Design review: an antibody Fv against a ground-like domain-containing protein from Strongyloidea

The target is a ground-like domain-containing protein from Strongyloidea, possibly one domain of the full chain: MTTQAPLGDVPSTVVPEAEEKVVDITNLKLTDDPLCNSEDLRKLMLDNIDDNLNSSKRLIQLAAEAQFGGRFDVICANGDFSYVTNTELFCQETKGDISCYTYRQL

The starting design is an antibody Fv, VH then VL, each numbered sequentially from its first residue: VH: QVQLQQPGSELVRPGASVKLSCKASGYTALFFRMHWVKQRPGQGLEWIGNIIPVTGDTNYNEKFKRKATLTVDTSSNTAYMELSSLTSEDSAVYFCTVLLKDYWGQGTSVTVSS VL: DVVMTQTPLSLPVSLGDQASISCRSSQSLLGSYGYSYLHWYLQKPGQSPKLLIYKASTRNSGVPDRFSGSGSGTDFTLKISRVEAEDLGVYFCSQDLYYPFTFGGGTKLEIK

The predicted pose of the binder on its target:
């Protein structure tokens, strides 16, 4: 049994059950948008981005892994960033002053 | 598949408090911000606030800061909103929702009467 | 607070008509690279709201293509190309860029 962590971090004992199955790319509704190729992932990000970088990145990761399976990396910043990643499922979104990028590891 | 289950109605007395529940079925509901929305009869929608279930962090509409308190019990997968010092202005339907994911509870109709 | 103003408040139509609903925000809802944080919901009598359009113009999954959203910044429009009986109810616009999140006052789509 674990105690709930202080504000700012997602407790490590909360694990999505959806990690057991990875949604195969052939079952994803992918689009041609060069910044975000999944509207389902976009909605997930827009629901979870706020002005707190730490909570935003952790919530996006947990929600994405729960919904799509696999492991996701998430980057959020208060400014511009650039990246190169190898992935088949990705999304960059900005809400207010916070920009986030998430993608599913191969 | 996420479902948000809310009780249909609550009858309460002026000056009392009520604690409204929103039980999420589906593990993934706890990884989304849970929002609460008020709708009085014949009126529009008012955003009350949200909570990040796994951290307990909240954001409140200033209008409701002294009226509503948002909490989550992760062991029962249930979000709560407590409304205090009830008046007739608090008589409304209250929804819990994960907005863009488009999960909405059916709403709880709160009636404040003596 | 960002004020969301919808017009008209009531929109009587015949089935098969085109319908158009306007939403204006008191502040720009424009984010980076031309995306606006404006969403449209439909609430049928006795039901919870349902998301129709998000980010001004993107239809939610399962929403028929007779619904379209347009606009940017402060001025937005929802159009229904051919109104069906299942489209009747109250339409709300909303914004989630600035706290507190706010909704328009609603537009009731009803039969003439």
């Amino acid at each position: 049994m674990t105690t709930q962590a202080p504000l700012g971090d997602v407790p490590s004992t909360v694990v999505p059950e959806a990690e057991e199955k990875v949604v195969d790319i052939t079952n994803l509704k992918l689009t041609d948008d060069p910044l975000c190729n999944s509207e389902d992932l976009r909605k997930l990000m827009l629901d979870n981005i706020d002005d707190n970088l730490n909570s935003s990145k952790r919530l996006i990761q947990l929600a994405a892994e729960a919904q799509f399976g696999g492991r996701f990396d998430v980057i959020c910043a208060n400014g511009d960033f650039s990246y190169v990643t190898n992935t088949e499922l990705f999304c960059q979104e900005t809400k207010g002053d916070i920009s986030c990028y998430t993608y599913r590891q191969l | 598949q996420v479902q948000l289950q809310q009780p249909g109605s609550e009858l309460v007395r002026p000056g009392a408090s009520v604690k409204l529940s929103c039980k999420a079925s589906g593990y993934t509901a706890l990884f989304f911000r849970m929002h609460w929305v008020k709708q009085r009869p014949g009126q529009g929608l008012e955003w009350i606030g949200n909570i990040i279930p796994v951290t307990g962090d909240t954001n409140y509409n200033e209008k409701f800061k002294r009226k509503a308190t948002l909490t989550v019990d992760t062991s029962s997968n249930t979000a709560y909103m407590e409304l205090s010092s009830l008046t007739s202005e608090d008589s409304a339907v209250y929804f819990c929702t994960v907005l863009l994911k488009d999960y909405w509870g059916q709403g709880t109709s709160v009636t404040v009467s003596s | 607070d960002v004020v969301m103003t919808q017009t008209p408040l009531s929109l009587p139509v015949s089935l098969g008509d085109q319908a158009s609903i306007s939403c204006r925000s008191s502040q720009s809802l424009l984010g980076s690279y031309g995306y606006s944080y404006l969403h449209w919901y439909l609430q049928k009598p006795g039901q919870s709201p349902k998301l129709l359009i998000y980010k001004a113009s993107t239809r939610n999954s399962g929403v028929p293509d007779r619904f379209s959203g347009s606009g940017s910044g402060t001025d937005f429009t929802l159009k229904i190309s051919r109104v069906e009986a299942e489209d009747l109810g109250v339409y709300f616009c909303s914004q989630d860029l600035y706290y507190p999140f706010t909704f328009g006052g609603g537009t009731k789509l009803e039969i003439k």

Every structure and every effect described here is computed from modelled interfaces, and nothing has been measured in an experiment.

Trial 1. The first mutant carries two changes in the first VH loop, CDR-H1: F to Y at position 31 and F to L at position 32. The starting design has no settled modelled placement on the target, so there are no reliable contacts to list for either phenylalanine. With both changes in place, the mutant is a far better predicted binder than the start. It becomes the running best, and Y31 and L32 are carried forward. VH Y31 now lies against the target's L62, A63 and A66, a nonpolar stretch of helix, while VH L32 makes only light contact with the target's L44, D47, N48 and A63. Nonpolar and aromatic side chains suit such a surface, but phenylalanine is nonpolar and aromatic too, so the contacts do not explain why the original pair does so much worse. The two changes came together, and neither can be given the credit alone.

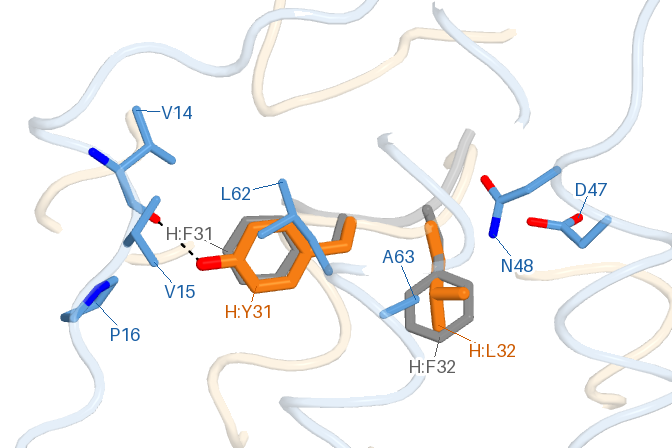
VH F31Y and F32L, with the old side chains in gray, the new ones in orange and the target's residues, including V15, D47, L62 and A63, in blue. These views use one predicted model apiece and draw its polar contacts as dashes; some don't hold up in repeat predictions, and the text doesn't count them.

Trial 2. Here the change is T to A at position 28 of VH, at the start of CDR-H1. In the running best, T28 lightly touches the target's A63, A66 and Q67. Predicted affinity is about the same, so the running best stays as it is and T28 is kept. The new A28 rests on the target's A66 alone. Two neighboring contacts also disappear, VH Y27 against the target's P16 and VH T74 against its V14. Since T28 offers only glancing contact to begin with, its methyl and hydroxyl groups probably contribute little here.

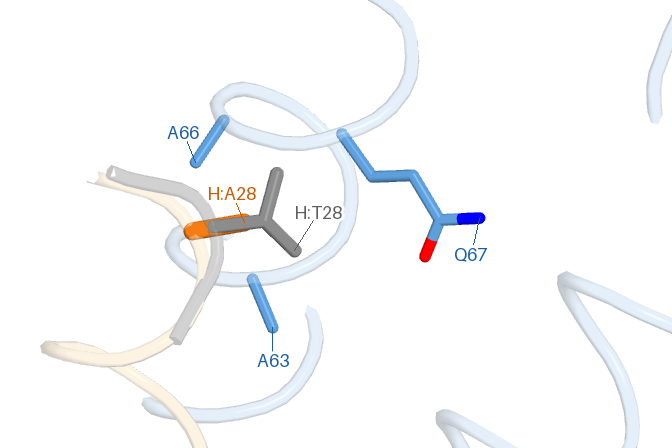
VH T28A beside the target's A63, A66 and Q67.

Trial 3. This mutant pairs the same VH change, T to A at position 28, with Y to K at position 99 of VL, in CDR-L3. T28 has the light contacts already described, and VL Y99 has no steady contact with the target. The pair is neither a clearly better nor a clearly poorer predicted binder, and neither change is carried forward. A28 grazes the target's A66 and Q67, and K99 finds no steady partner. VH Y31 picks up the target's P16, while VH T74 again loses V14. A side chain that does not reach the target can often be exchanged, even for a charged one, without much effect, which would fit the result at position 99.

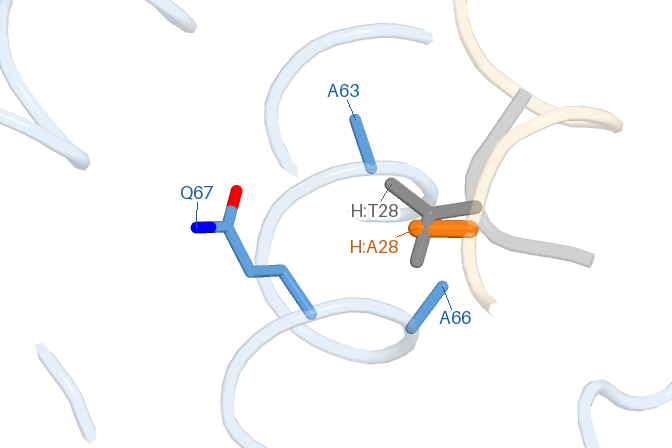
VH T28A, from the mutant that also carries VL Y99K, beside the target's A63, A66 and Q67.

Trial 4. In CDR-L1, the first VL loop, S becomes N at position 36. The serine has no steady contact with the target in the running best. Even so, the mutant is a far poorer predicted binder, and S36 stays. The model no longer settles on a placement for the antibody, so no contacts can be assigned to N36. Nothing in the serine's contacts explains so large a drop. Asparagine is larger than serine, and one possibility is that it disturbs the loop itself, but the model does not show this.

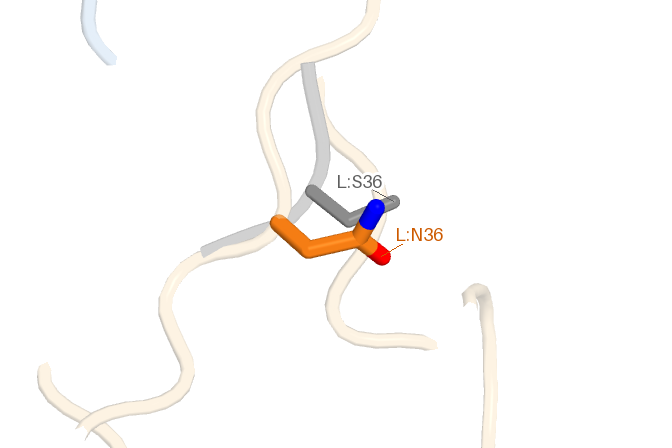
VL S36N, with no target residue close enough to be drawn.

Trial 5. The next change is Y to R at position 54 of VL, a framework residue bordering CDR-L2. Y54 is busy in the running best: it hydrogen-bonds to the target's E39 and packs against E39, R42, K43 and L46. Predicted affinity falls far below that of the running best, so Y54 is retained. The mutant has no dependable placement, which leaves the contacts of R54 unknown. The likely difficulty is charge, because arginine brings a positive group to a spot where the target already has R42 and K43.

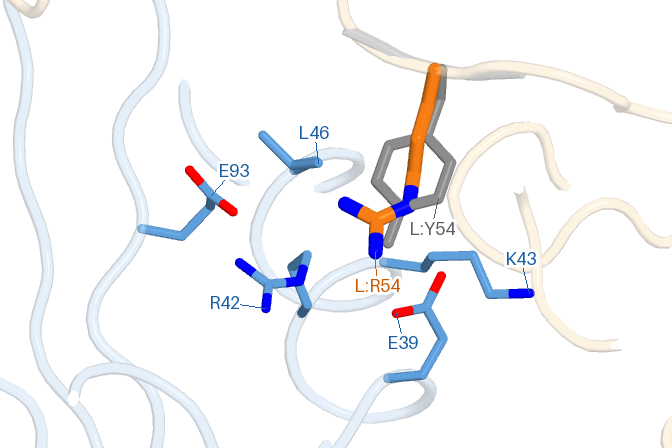
VL Y54R laid onto the earlier design's pose, near the target's E39, R42, K43, L46 and E93.

Trial 6. Two VL tyrosines change at once: Y to K at position 33 in CDR-L1 and Y to L at position 54. The side chain of Y33 hydrogen-bonds to the backbone of the target's G79 and packs against T94, D97, I98 and S99. Y54 has the contacts with E39, R42, K43 and L46 given above. The double mutant is a much poorer predicted binder, and both tyrosines remain. No trustworthy pose emerges, so the new contacts cannot be read. Both replacements remove an aromatic ring that packs on the target, which may matter, but this mutant cannot divide the loss between the two positions.

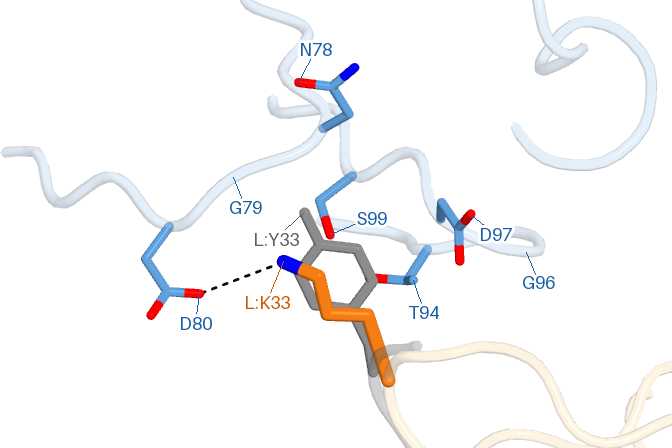
VL Y33K, from the mutant that also carries VL Y54L, near the target's G79, T94, D97 and S99.

Trial 7. Y to R at position 54 of VL returns, now joined by F to Y at position 101 in CDR-L3. Y54 makes the same contacts as before, and F101 only brushes the target's K95. Again the predicted affinity is far lower, and neither change is kept. The pose is once more unsettled. Y54R alone gave a similarly large drop, so it could account for this one, and F101Y does not visibly rescue it. What F101Y would do by itself remains open.

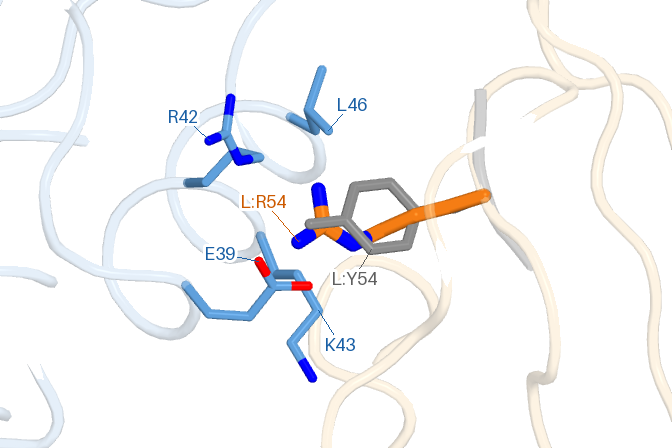
VL Y54R, from the mutant that also carries VL F101Y, laid onto the earlier design's pose near the target's E39, R42, K43 and L46.

Trial 8. This mutant isolates the VL change Y to K at position 99. As noted, Y99 has no steady contact with the target. The outcome is level with the running best, which is left unchanged. K99 also stays without a steady partner. The simplest reading is that this position lies outside the working part of the modelled interface, so swapping an aromatic ring for a positive charge has little consequence.

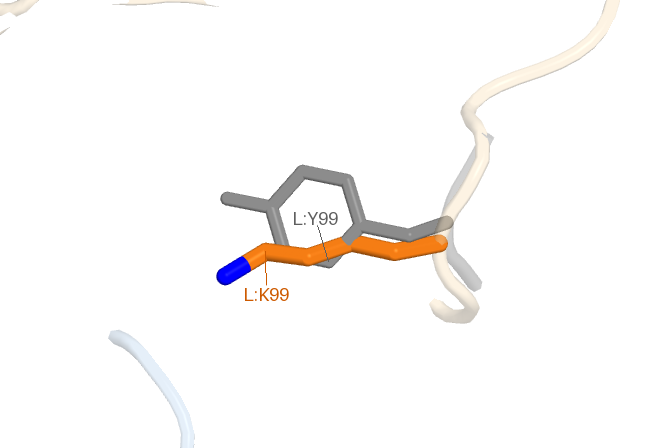
VL Y99K, with no target residue close enough to be drawn.

Trial 9. In CDR-L2, S becomes P at position 61 of VL. The serine makes no steady contact with the target. The mutant proves a far poorer predicted binder, and S61 is kept. Yet the new proline does touch the target, packing against E39, and the only listed loss is VH T74 against V14. That same loss accompanies the neutral T28A mutants, so it is a weak explanation. The contacts do not account for the result; proline's restricted backbone may disturb the loop, though this is only a guess.

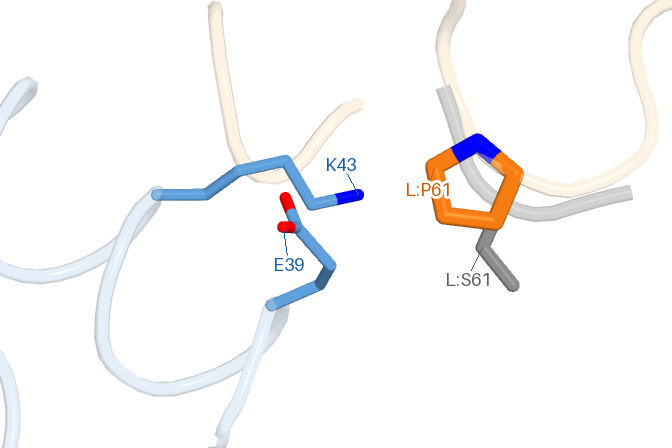
VL S61P near the target's E39 and K43.

Trial 10. Two CDR-H1 changes arrive together in VH: A to L at position 29 and R to H at position 33. A29 has no steady contact with the target. The side chain of R33 hydrogen-bonds to the backbone of the target's D47, and it packs against D50 and forms a salt bridge with it. Predicted affinity drops by a large margin, and A29 and R33 both stay. No settled placement is available for the mutant. Histidine usually carries less positive charge than arginine, so a weaker hold on the acidic D50 is plausible, but the larger leucine at position 29 could equally be involved.

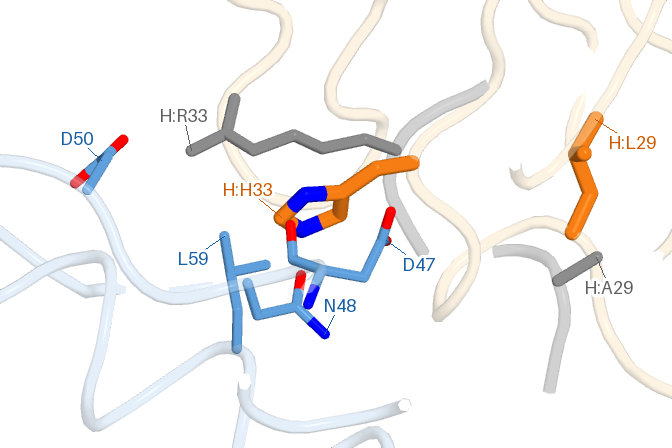
VH R33H and A29L laid onto the earlier design's pose, near the target's D47, N48, D50 and L59.

Trial 11. The change is K to M at position 101 of VH, in CDR-H3. K101 looks well occupied: it hydrogen-bonds to the backbone of the target's D40 and to Q67, and it packs against K43 and L44. Replacing it nevertheless gives a better predicted binder. This mutant becomes the running best, and M101 is carried forward with Y31 and L32. M101 itself has no steady contact with the target. Around it, VH H35 gains a hydrogen bond to the target's D47, VH L99 packs on L44 and VH L100 packs on K43. In exchange, VH Y27 loses P16, VH R33 loses its salt bridge with D50 and VL Y54 no longer packs on K43. A likely benefit is the removal of a positive charge from beside the target's own K43.

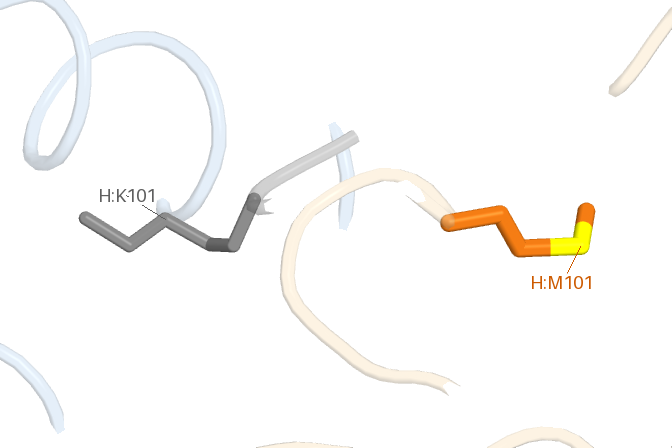
VH K101M, with the old binder laid onto the new pose and no target residue close enough to be drawn.

Trial 12. Now D becomes N at position 57 of VH, in CDR-H2. D57 makes no steady contact with the target. The mutant is predicted to bind about as well as the running best, and D57 is retained. N57 makes no steady contact either. The change removes a negative charge while keeping a similar size, and that charge appears to have no important partner on the target.

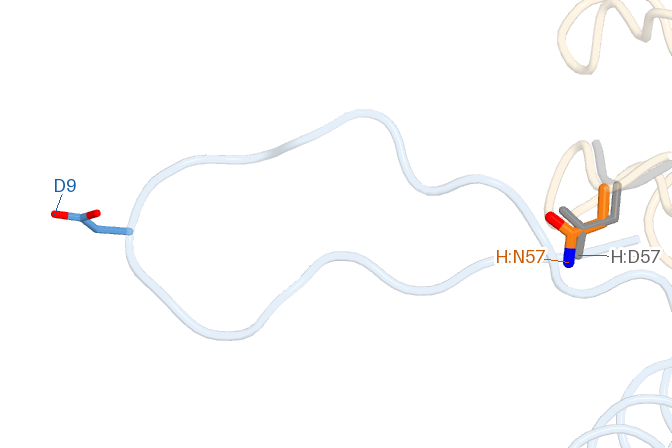
VH D57N, with the target's D9 nearby.

Trial 13. Y to R at position 54 of VL is tried again, this time with M101 present in VH. In this running best, Y54 hydrogen-bonds to the target's E39 and R42 and packs against R42 and L46. The mutant is a poorer predicted binder, and the tyrosine stays. This time the new contacts are visible. R54 forms a salt bridge with E39 and packs on R42, but it sits close to that residue's like charge and loses L46. Elsewhere, the backbone of VL S32 gains a hydrogen bond to D97, and VL Y37 packs on G96. The attraction to E39 seems not to repay the repulsion from R42.

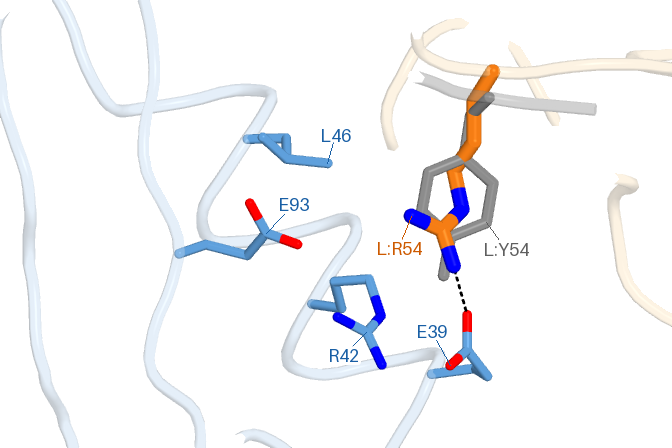
VL Y54R near the target's E39, R42, L46 and E93.

Trial 14. One change falls in each chain: Y to L at position 31 of VH and Y to S at position 33 of VL. VH Y31 packs on the target's V15 and A66. VL Y33 hydrogen-bonds through its side chain to the backbone of G79 and packs on T94, D97, I98 and S99. Together the changes make a far poorer predicted binder, so both tyrosines remain. L31 shifts to the target's P16, while S33 barely reaches T94. VL S32 loses its backbone pairing with G96 and its packing on D97, and VL Y37 loses its hydrogen bond to T94. Serine is much too small to replace the reach of tyrosine, a likely contributor, although the share due to Y31L is unknown.

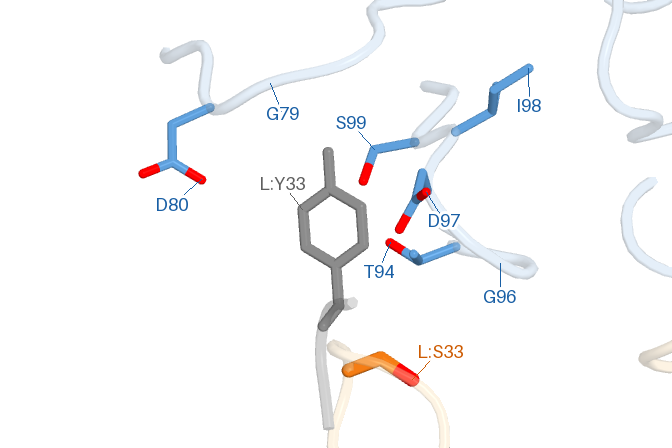
VL Y33S, from the mutant that also carries VH Y31L, near the target's G79, T94, D97, I98 and S99.

Trial 15. VL position 33 is changed alone, from Y to N. The tyrosine has the same contacts with G79, T94, D97, I98 and S99. The result is a poorer predicted binder, and Y33 is kept. N33 still packs on T94, but the other contacts of the tyrosine are gone, as is the hydrogen bond from VL Y37 to T94. VH R33 regains a salt bridge with D50, evidently without making up the difference. Asparagine is polar but small and has no aromatic ring, so it probably cannot cover this strand as tyrosine does.

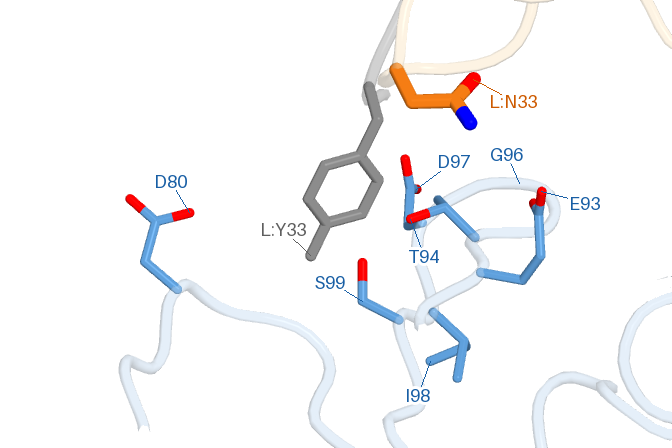
VL Y33N near the target's T94, G96, D97, I98 and S99.

The overall best is the mutant with VH F31Y, F32L and K101M, a far better predicted binder than the start, with a modelled interface of moderate confidence: VH: QVQLQQPGSELVRPGASVKLSCKASGYTALYLRMHWVKQRPGQGLEWIGNIIPVTGDTNYNEKFKRKATLTVDTSSNTAYMELSSLTSEDSAVYFCTVLLMDYWGQGTSVTVSS VL: DVVMTQTPLSLPVSLGDQASISCRSSQSLLGSYGYSYLHWYLQKPGQSPKLLIYKASTRNSGVPDRFSGSGSGTDFTLKISRVEAEDLGVYFCSQDLYYPFTFGGGTKLEIK

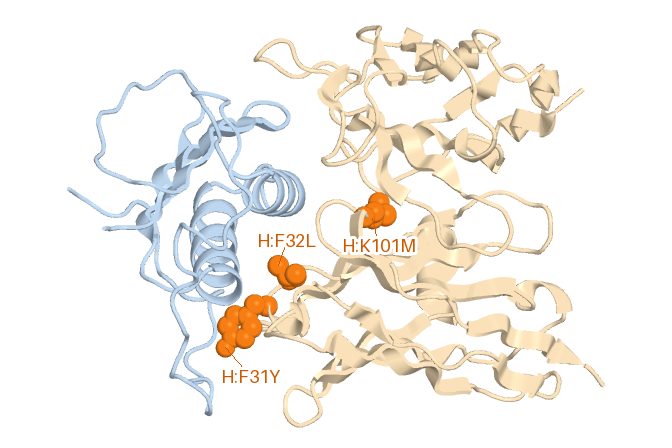
The whole final complex, with the target in pale blue, the binder in pale orange and the side chains that differ from the start as orange spheres.

What the predictions favor against this target is an antibody that grips its helices mainly with VH and its strands and nearby loops mainly with VL. In CDR-H1, Y31 and L32 supply aromatic and nonpolar surface for V15, A66 and L44. They are favored as a pair, since neither was tested alone against the original phenylalanines. R33 and H35 add polar contacts to D47, and R33 is best left in place, with the caution that its only test also changed A29. In CDR-H3, L99 and L100 cover K43, L44 and L46, while the acidic D102 pairs with K43. A lysine at position 101 is disfavored beside that basic residue, and the uncharged methionine is preferred.

On VL, Y33 is the clearest case for a large aromatic side chain that can also hydrogen-bond: asparagine alone is poorer, and the mutants carrying lysine or serine there, each with a second change, are much poorer. Y54 likewise suits the patch formed by E39, R42 and L46, where arginine is poorer in both backgrounds. Leucine there is untested by itself. K55 and D96 offer charges that complement E93 and K95, though neither was varied.

Positions without target contact are not automatically free. VL Y99 and VH D57 tolerate the changes tried, as does the lightly touching VH T28, but VL S36N and S61P are strongly disfavored for reasons the contacts do not reveal. The predictions therefore favor keeping the VL tyrosines and those two serines, avoiding added positive charge near R42 and K43, and looking for further gains where the present contacts are light.